Client: The target is pyruvate synthase from an unclassified Caldivirga, possibly just one domain: MEKLNRVDVTFYGRGGQGAVTAAQVLAEAAIHSGLFASAFPEYGAERRGAPVRAYVRIANQYLGIREPIEKPDISVVFDTRLVEIFNIINITNPNGVIVINSGEDYARQLMSRFKGKVVYVDAYGISMKYLGRAIVNTPMLGALLRVINMVNIEVVKDLIKSTFRGRVGQLNADAIDEAYKAARVIP

The starting nanobody, numbered sequentially along the chain, is: QVQLQESGGGLVQAGDSLRLSCAASGRTSRIQLMGWFRQAPGKEREFVAASSSKTYYADSVKGRFTISRNNAKNTVYLQMNSLKPEDTAVYYCVAGRFVFEDLITLEEGYSYWGQGTQVTVSS

The predicted pose of the binder on its target:
């Protein structure tokens, strides 16, 4: 039996930002790559624009775990205000990664407080450039792929292209590529 | 990979009701979104209604049409009340793998399409 290799990922967004959808796409891409994965949102009462979490587990063997992730290896943060709301610095594994929709200044402040790595990208700018929309879930997947080596970016792009009708799929795949290239890892 | 089959279309008079059904078959476990578009003669296809964890309606049908879903049967229904001649169209069942909120009313948000069923509303 191959040695266990796993990653726990939590997506953080507000209602309508597409964090749950991003989690589902990541899990499906992992399954298409021959891995075991599950994705599910945090169940509970939601309010307009309310903070939301979505959990993804990926592994090279079936784990049977269906509980919230208490200490993610990777936290994917759609909005910098969520860092304090969810106490993300303290709940993310200290050897892990925070992937965040932010500029460099905020990312460096965050890095001074977090022992692991920070990956930052202007996901809003990329989404507006390629998709003409303020929803950031697709570029944030691109940035995440800089640090999640179990999942192949080409599989994610192929899944996205097959999900949409017309050229929207290609534009989303292009946004993933741009975010992957534009994302910066610090230190 | 997913096939959609509409039924329930027909000829009715203005003011009547009609219920459309759409059954999904194939790899249906990954469908997150089902809905309806329509195309009247000489016009572009337009969004009618969709169902996921929420329901969505075009303004032109709000209050008259109700979308519902039976997940155990992988079937979506469109209950059309108070039909008007303007509702005359081919009605297409649609399905999507993922819900992208800003694409709900756009054809691009739906990867699976049925062949359509005719609804004709006479005056």
């Amino acid at each position: 039996m191959e040695k266990l290799n796993r990653v726990d990922v939590t997506f953080y967004g507000r209602g309508g930002q597409g964090a749950v959808t991003a989690a589902q796409v990541l899990a499906e891409a992992a399954i298409h790559s021959g891995l075991f994965a599950s994705a599910f949102p945090e169940y509970g009462a939601e309010r307009r624009g309310a903070p939301v979490r979505a959990y993804v587990r990926i592994a090279n063997q079936y784990l049977g775990i269906r509980e919230p992730i208490e200490k993610p290896d990777i936290s994917v943060v759609f909005d910098t205000r969520l860092v304090e709301i969810f106490n993300i610095i303290n709940i993310t594994n200290p050897n892990g990664v925070i992937v965040i929709n932010s500029g460099e200044d905020y990312a460096r402040q965050l890095m001074s407080r977090f022992k692991g790595k920070v990956v930052y990208v202007d996901a809003y700018g990329i989404s507006m450039k390629y998709l003409g929309r303020a929803i950031v879930n697709t570029p944030m997947l691109g940035a995440l792929l800089r640090v999640i080596n179990m999942v192949n970016i080409e599989v994610v792009k192929d899944l996205i292209k097959s999900t949409f009708r017309g050229r929207v799929g290609q534009l989303n795949a292009d946004a993933i590529d741009e975010a992957y290239k534009a994302a910066r890892v610090i230190p | 990979q997913v096939q959609l089959q509409e039924s329930g279309g027909g000829l009715v008079q203005a003011g009547d009701s009609l219920r459309l059904s759409c059954a999904a078959s194939g790899r249906t476990s990954r469908i997150q979104l089902m809905g309806w578009f329509r195309q009247a003669p000489g016009k572009e296809r337009e969004f009618v209604a969709a169902s996921s964890s929420k329901t969505y309606y075009a303004d032109s049908v709000k209050g008259r049409f109700t979308i519902s879903r039976n997940n155990a049967k992988n079937t979506v229904y469109l209950q059309m009340n108070s039909l008007k001649p303007e509702d005359t169209a081919v009605y297409y069942c649609v399905a999507g793998r993922f819900v992208f909120e800003d694409l709900i009313t756009l054809e691009e948000g739906y990867s699976y399409w049925g062949q359509g069923t005719q609804v004709t509303v006479s005056s």

Consultant: All structures and binding effects here are computed, and none has been tested experimentally.

Client: The first candidate is S111A in CDR3, where the serine grazes the target's Ser162 and Thr163. Does it impair predicted binding?

Consultant: No, it improves it, and this becomes the parent. Ala111 rests against Thr163, probably because a methyl suits that spot better than a hydroxyl.

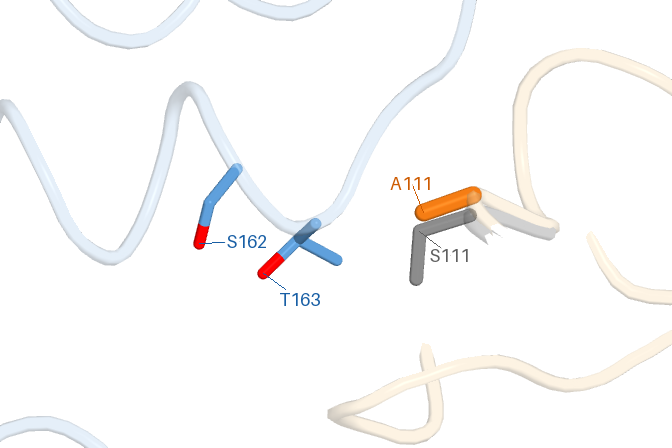
S111A near target Ser162 and Thr163, with the old side chain gray, the new one orange and target residues blue. Throughout, dashed lines are the polar contacts of just the one model drawn; a bond that most other predictions lack is treated as absent in the text.

Client: CDR3's Phe98 lies against target Thr21, Gln24, Val25, Glu28 and Thr163. Would you keep F98Y or drop it?

Consultant: Either way; predicted binding hardly shifts, so the parent stays. Tyrosine hydrogen-bonds to Glu28, but the binder's Arg30 loses its hydrogen bond to target His32, perhaps cancelling the gain.

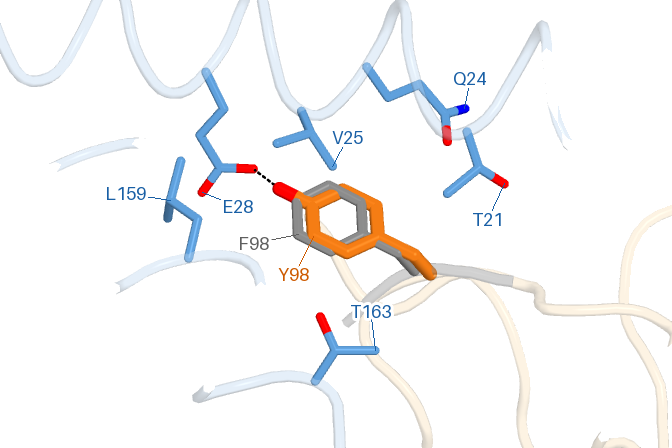
F98Y among target Thr21, Gln24, Val25 and Glu28.

Client: Glu101 in CDR3 has no steady target contact. How does E101A fare against the parent?

Consultant: Far worse in the model. Alanine only brushes target Gly16, while the binder's Asp102 loses its hold on Arg133 and Ile135, and its Arg30 no longer bonds to His32. The glutamate may support the loop indirectly.

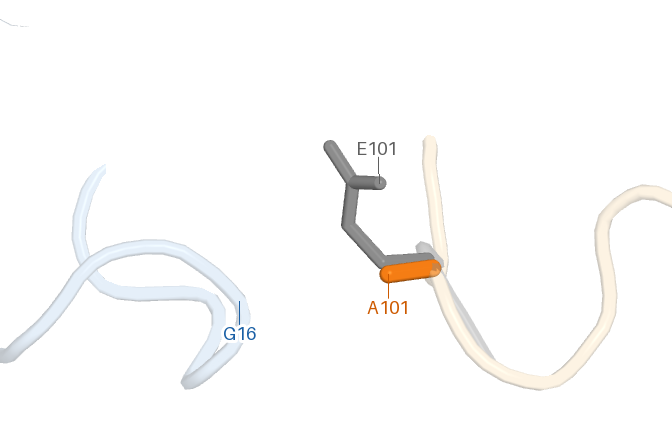
E101A beside target Gly16.

Client: CDR3's Phe100 nestles against target Thr21, Thr138, Thr163 and Phe164. Does F100I impair binding?

Consultant: Yes, predicted binding falls sharply, and no reliable complex emerges. A shorter, branched side chain probably cannot fill the ring's space.

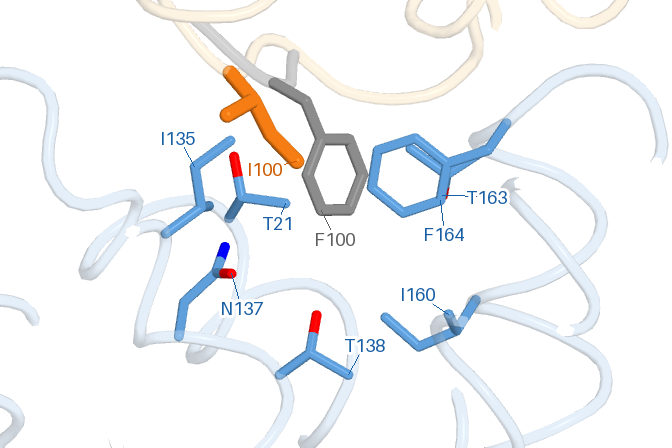
F100I near target Thr21, Thr138, Thr163 and Phe164.

Client: Asp102 in CDR3 touches target Ile135 and forms a salt bridge with Arg133. Keep D102N or drop it?

Consultant: Drop it; predicted binding suffers badly, and the binder's placement becomes uncertain. Asparagine is similar in size but neutral, so the charge likely matters.

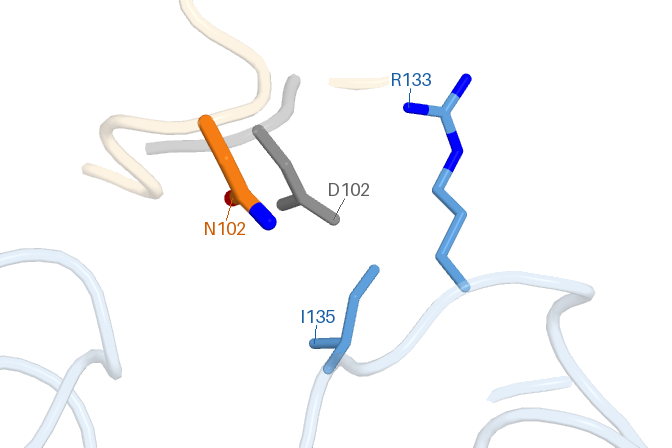
D102N beside target Arg133 and Ile135.

Client: CDR3's Tyr110 only skims target Thr163 and Arg165. How does Y110N compare?

Consultant: It is predicted to fare far worse, with no dependable pose. Such light contacts don't explain that; the ring may brace the loop.

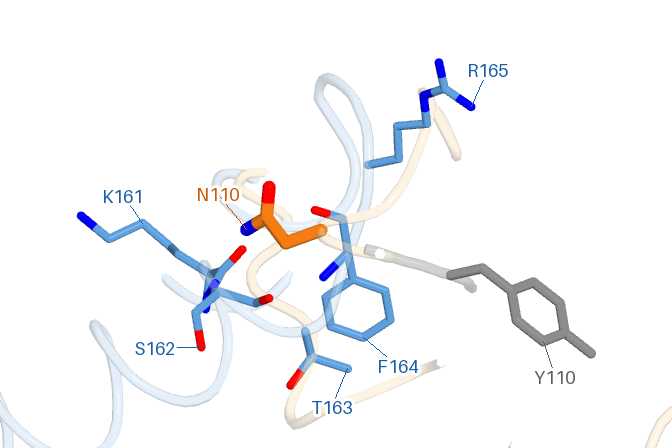
Y110N laid onto the parent's pose, near target Thr163 and Arg165.

Client: Next come R30I, K54S and A111S together. CDR1's Arg30 bonds to target Glu28 and His32, CDR2's Lys54 grazes Glu46 and Arg48, and Ala111 rests on Thr163. Do they impair binding?

Consultant: Yes, severely in the prediction, which finds no convincing arrangement. Undoing the helpful alanine may contribute, but no single edit can be blamed.

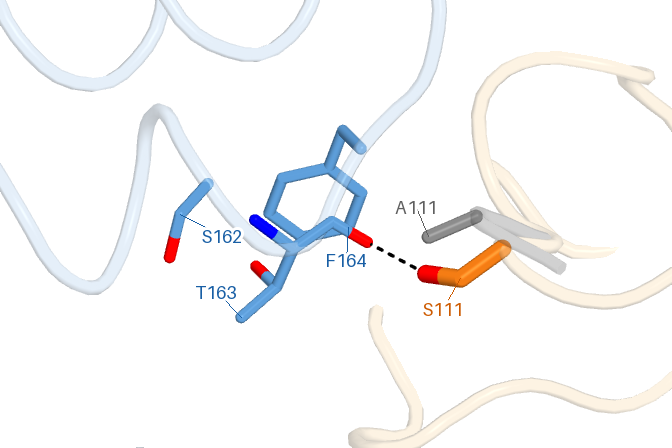
A111S near target Ser162, Thr163 and Phe164.

Client: Leu103 in CDR3 leans on target Arg133 and Phe164. Would you keep L103Y?

Consultant: Keep it; predicted binding improves greatly, making this the parent. Tyrosine holds both contacts and adds Ile135 and Val168, so the larger ring seems to cover this mostly hydrophobic patch better. The binder's Arg97 and Phe98 gain backbone hydrogen bonds to target Thr163. Its Asp102 loses the Arg133 salt bridge, so that pairing appears dispensable here.

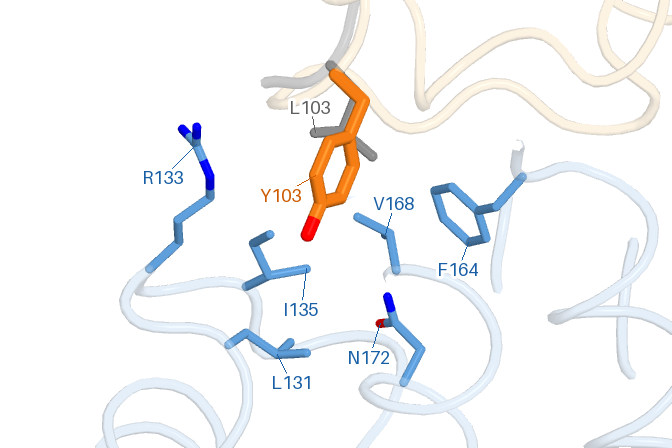
L103Y among target Arg133, Ile135, Phe164 and Val168.

Client: Now R97F, Y110R and A111Q, all in CDR3. Arg97 bonds to target Glu28, Ser162 and Thr163, Tyr110 skims Thr163 and Arg165, and Ala111 sits on Thr163 with a backbone hydrogen bond. How does this candidate fare?

Consultant: Far worse by prediction, with no trustworthy pose. A lost salt bridge, a missing ring or crowding at 111 could each be responsible.

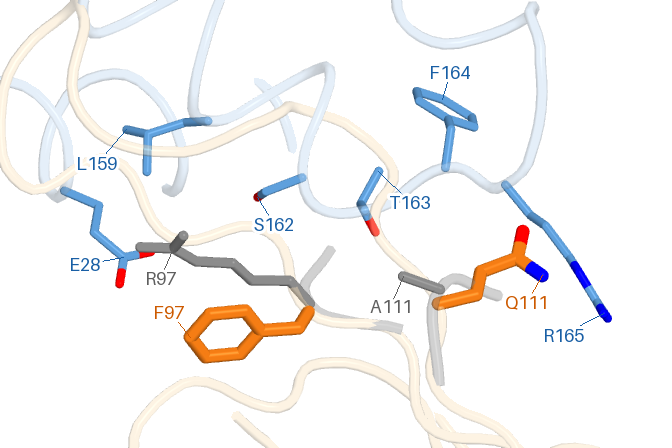
A111Q and R97F laid onto the parent's pose, near target Glu28, Ser162 and Thr163.

Client: Lys54 just brushes target Glu46. Does K54S alone impair binding?

Consultant: No; predicted binding is left intact, and the parent stays. Serine makes no lasting contact, and the binder's Arg97 stops packing against target Thr163 at little apparent cost. Position 54 looks peripheral.

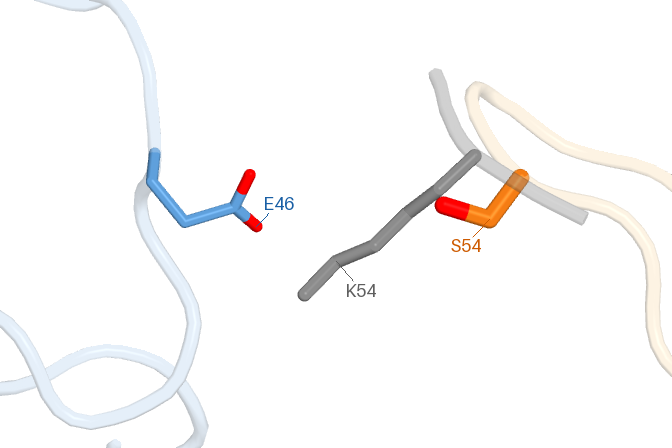
K54S near target Glu46.

Client: And Y110R alone, replacing the tyrosine that skims target Thr163 and Arg165: keep or drop?

Consultant: Drop it; modelled binding suffers heavily, with no settled pose. This edit could by itself account for the loss in the triple that contained it. As with asparagine, the missing ring is a plausible cause.

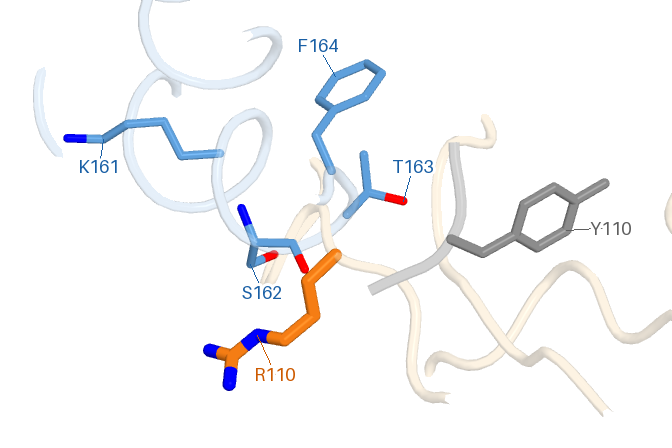
Y110R laid onto the parent's pose, near target Lys161, Thr163 and Phe164.

Client: Phe98 now contacts target Gln24, Val25, Glu28 and Leu159, with a backbone hydrogen bond to Thr163. How does F98L fare?

Consultant: Worse, as predicted here. Leucine packs only against Thr163, and the binder's Arg97 and Ala111 lose their backbone bonds to that residue. It seems too small to span the site and steady its neighbours.

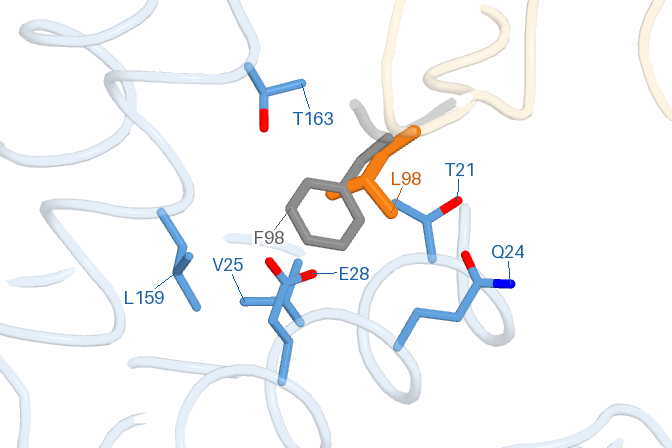
F98L near target Gln24, Val25, Glu28, Leu159 and Thr163.

Client: Consider R30I, G96A and F98Y together. Arg30 pairs with target Glu28, CDR3's Gly96 grazes Thr163, and Phe98 has the contacts just described. Do they impair binding?

Consultant: No, predicted binding improves, and this is the new parent. Ile30 makes no steady contact, and Ala96 still only grazes Thr163. Tyr98 retains the ring's contacts, adds packing on Thr21 and Thr163, and hydrogen-bonds to Glu28. It may replace Arg30 as that glutamate's partner, but F98Y alone was neutral earlier, so the credit belongs to the set.

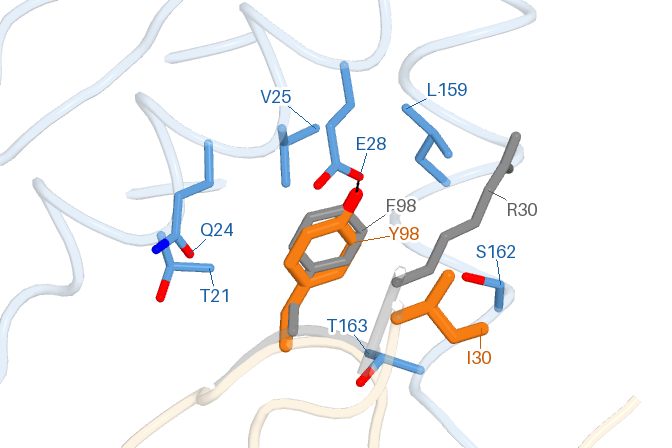
F98Y and R30I near target Thr21, Gln24, Glu28 and Thr163.

Client: What about Y98G, Y103W and Y112D in CDR3? Tyr98 has those contacts, Tyr103 covers target Arg133, Ile135, Phe164 and Val168, and Tyr112 brushes Ser162. Keep or drop?

Consultant: Drop them; expected binding suffers greatly, and no clear pose remains. Glycine probably empties a site that even leucine filled poorly, though the edits can't be judged separately.

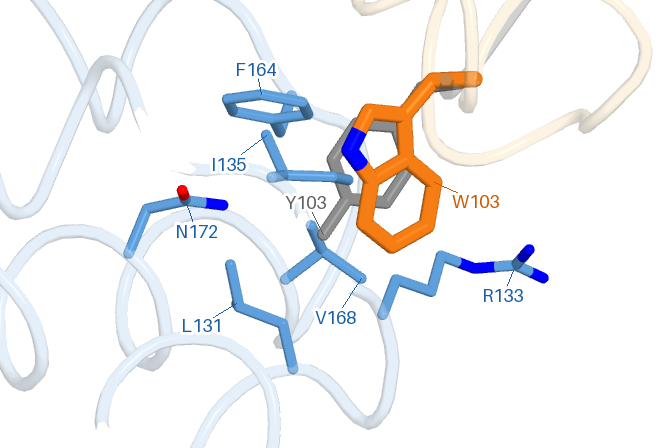
Y103W near target Arg133, Ile135, Phe164 and Val168.

Client: Tyr110 still barely reaches target Thr163 and Arg165. How does Y110D fare?

Consultant: Far worse in the model, again without a reliable pose. Neutral, positive and negative replacements all lose, which points to the tyrosine's shape rather than charge.

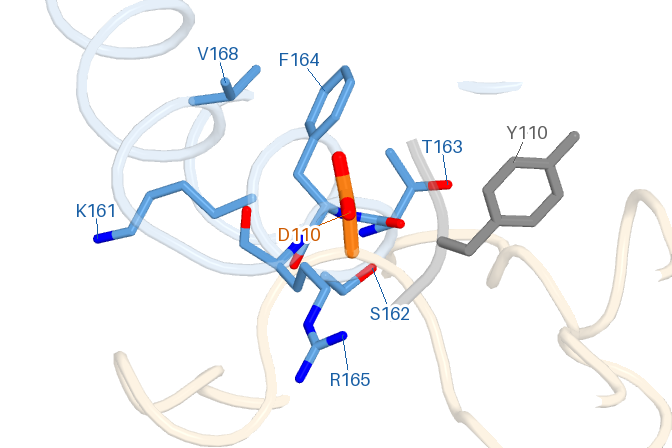
Y110D laid onto the parent's pose, near target Thr163, Phe164 and Arg165.

Client: Which design is best overall?

Consultant: The one carrying R30I, G96A, F98Y, L103Y and S111A, predicted to bind far better than the start, with a confidently modelled interface: QVQLQESGGGLVQAGDSLRLSCAASGRTSIIQLMGWFRQAPGKEREFVAASSSKTYYADSVKGRFTISRNNAKNTVYLQMNSLKPEDTAVYYCVAARYVFEDYITLEEGYAYWGQGTQVTVSS

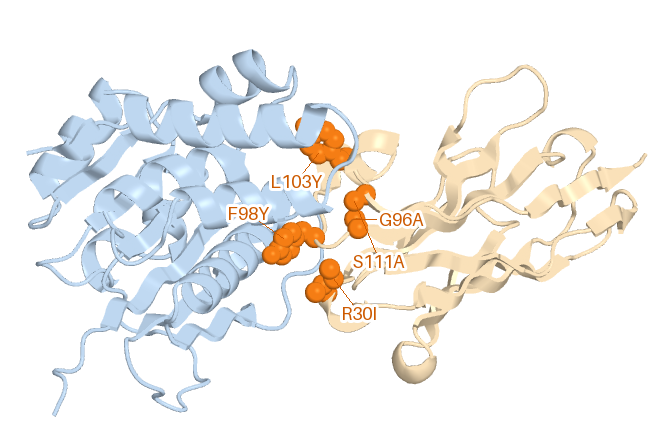
The final complex, with the target pale blue, the binder pale orange and the changed side chains as orange spheres.

Client: What does this target want from a binder?

Consultant: The predictions favor a CDR3 built around aromatic rings: tyrosine or phenylalanine at 98 against the target helix bearing Val25 and Glu28, phenylalanine at 100 against Thr21 and Phe164, and tyrosine at 103 over Ile135, Phe164 and Val168. Alanine suits 111, which joins binder positions 97 and 98 in backbone hydrogen bonding to target Thr163.

They also favor retaining the binder's Arg97, paired with target Glu28, and its acids: Glu101, which reaches target Arg48 in the final model, and Asp102, near Arg133. Position 54 tolerates serine, and 30 can lose its arginine, at least alongside Ala96 and Tyr98. Avoid swapping the rings at 98 or 100 for smaller aliphatic side chains, neutralizing either acid, or putting a polar, ringless residue at 110, however little that tyrosine touches the target.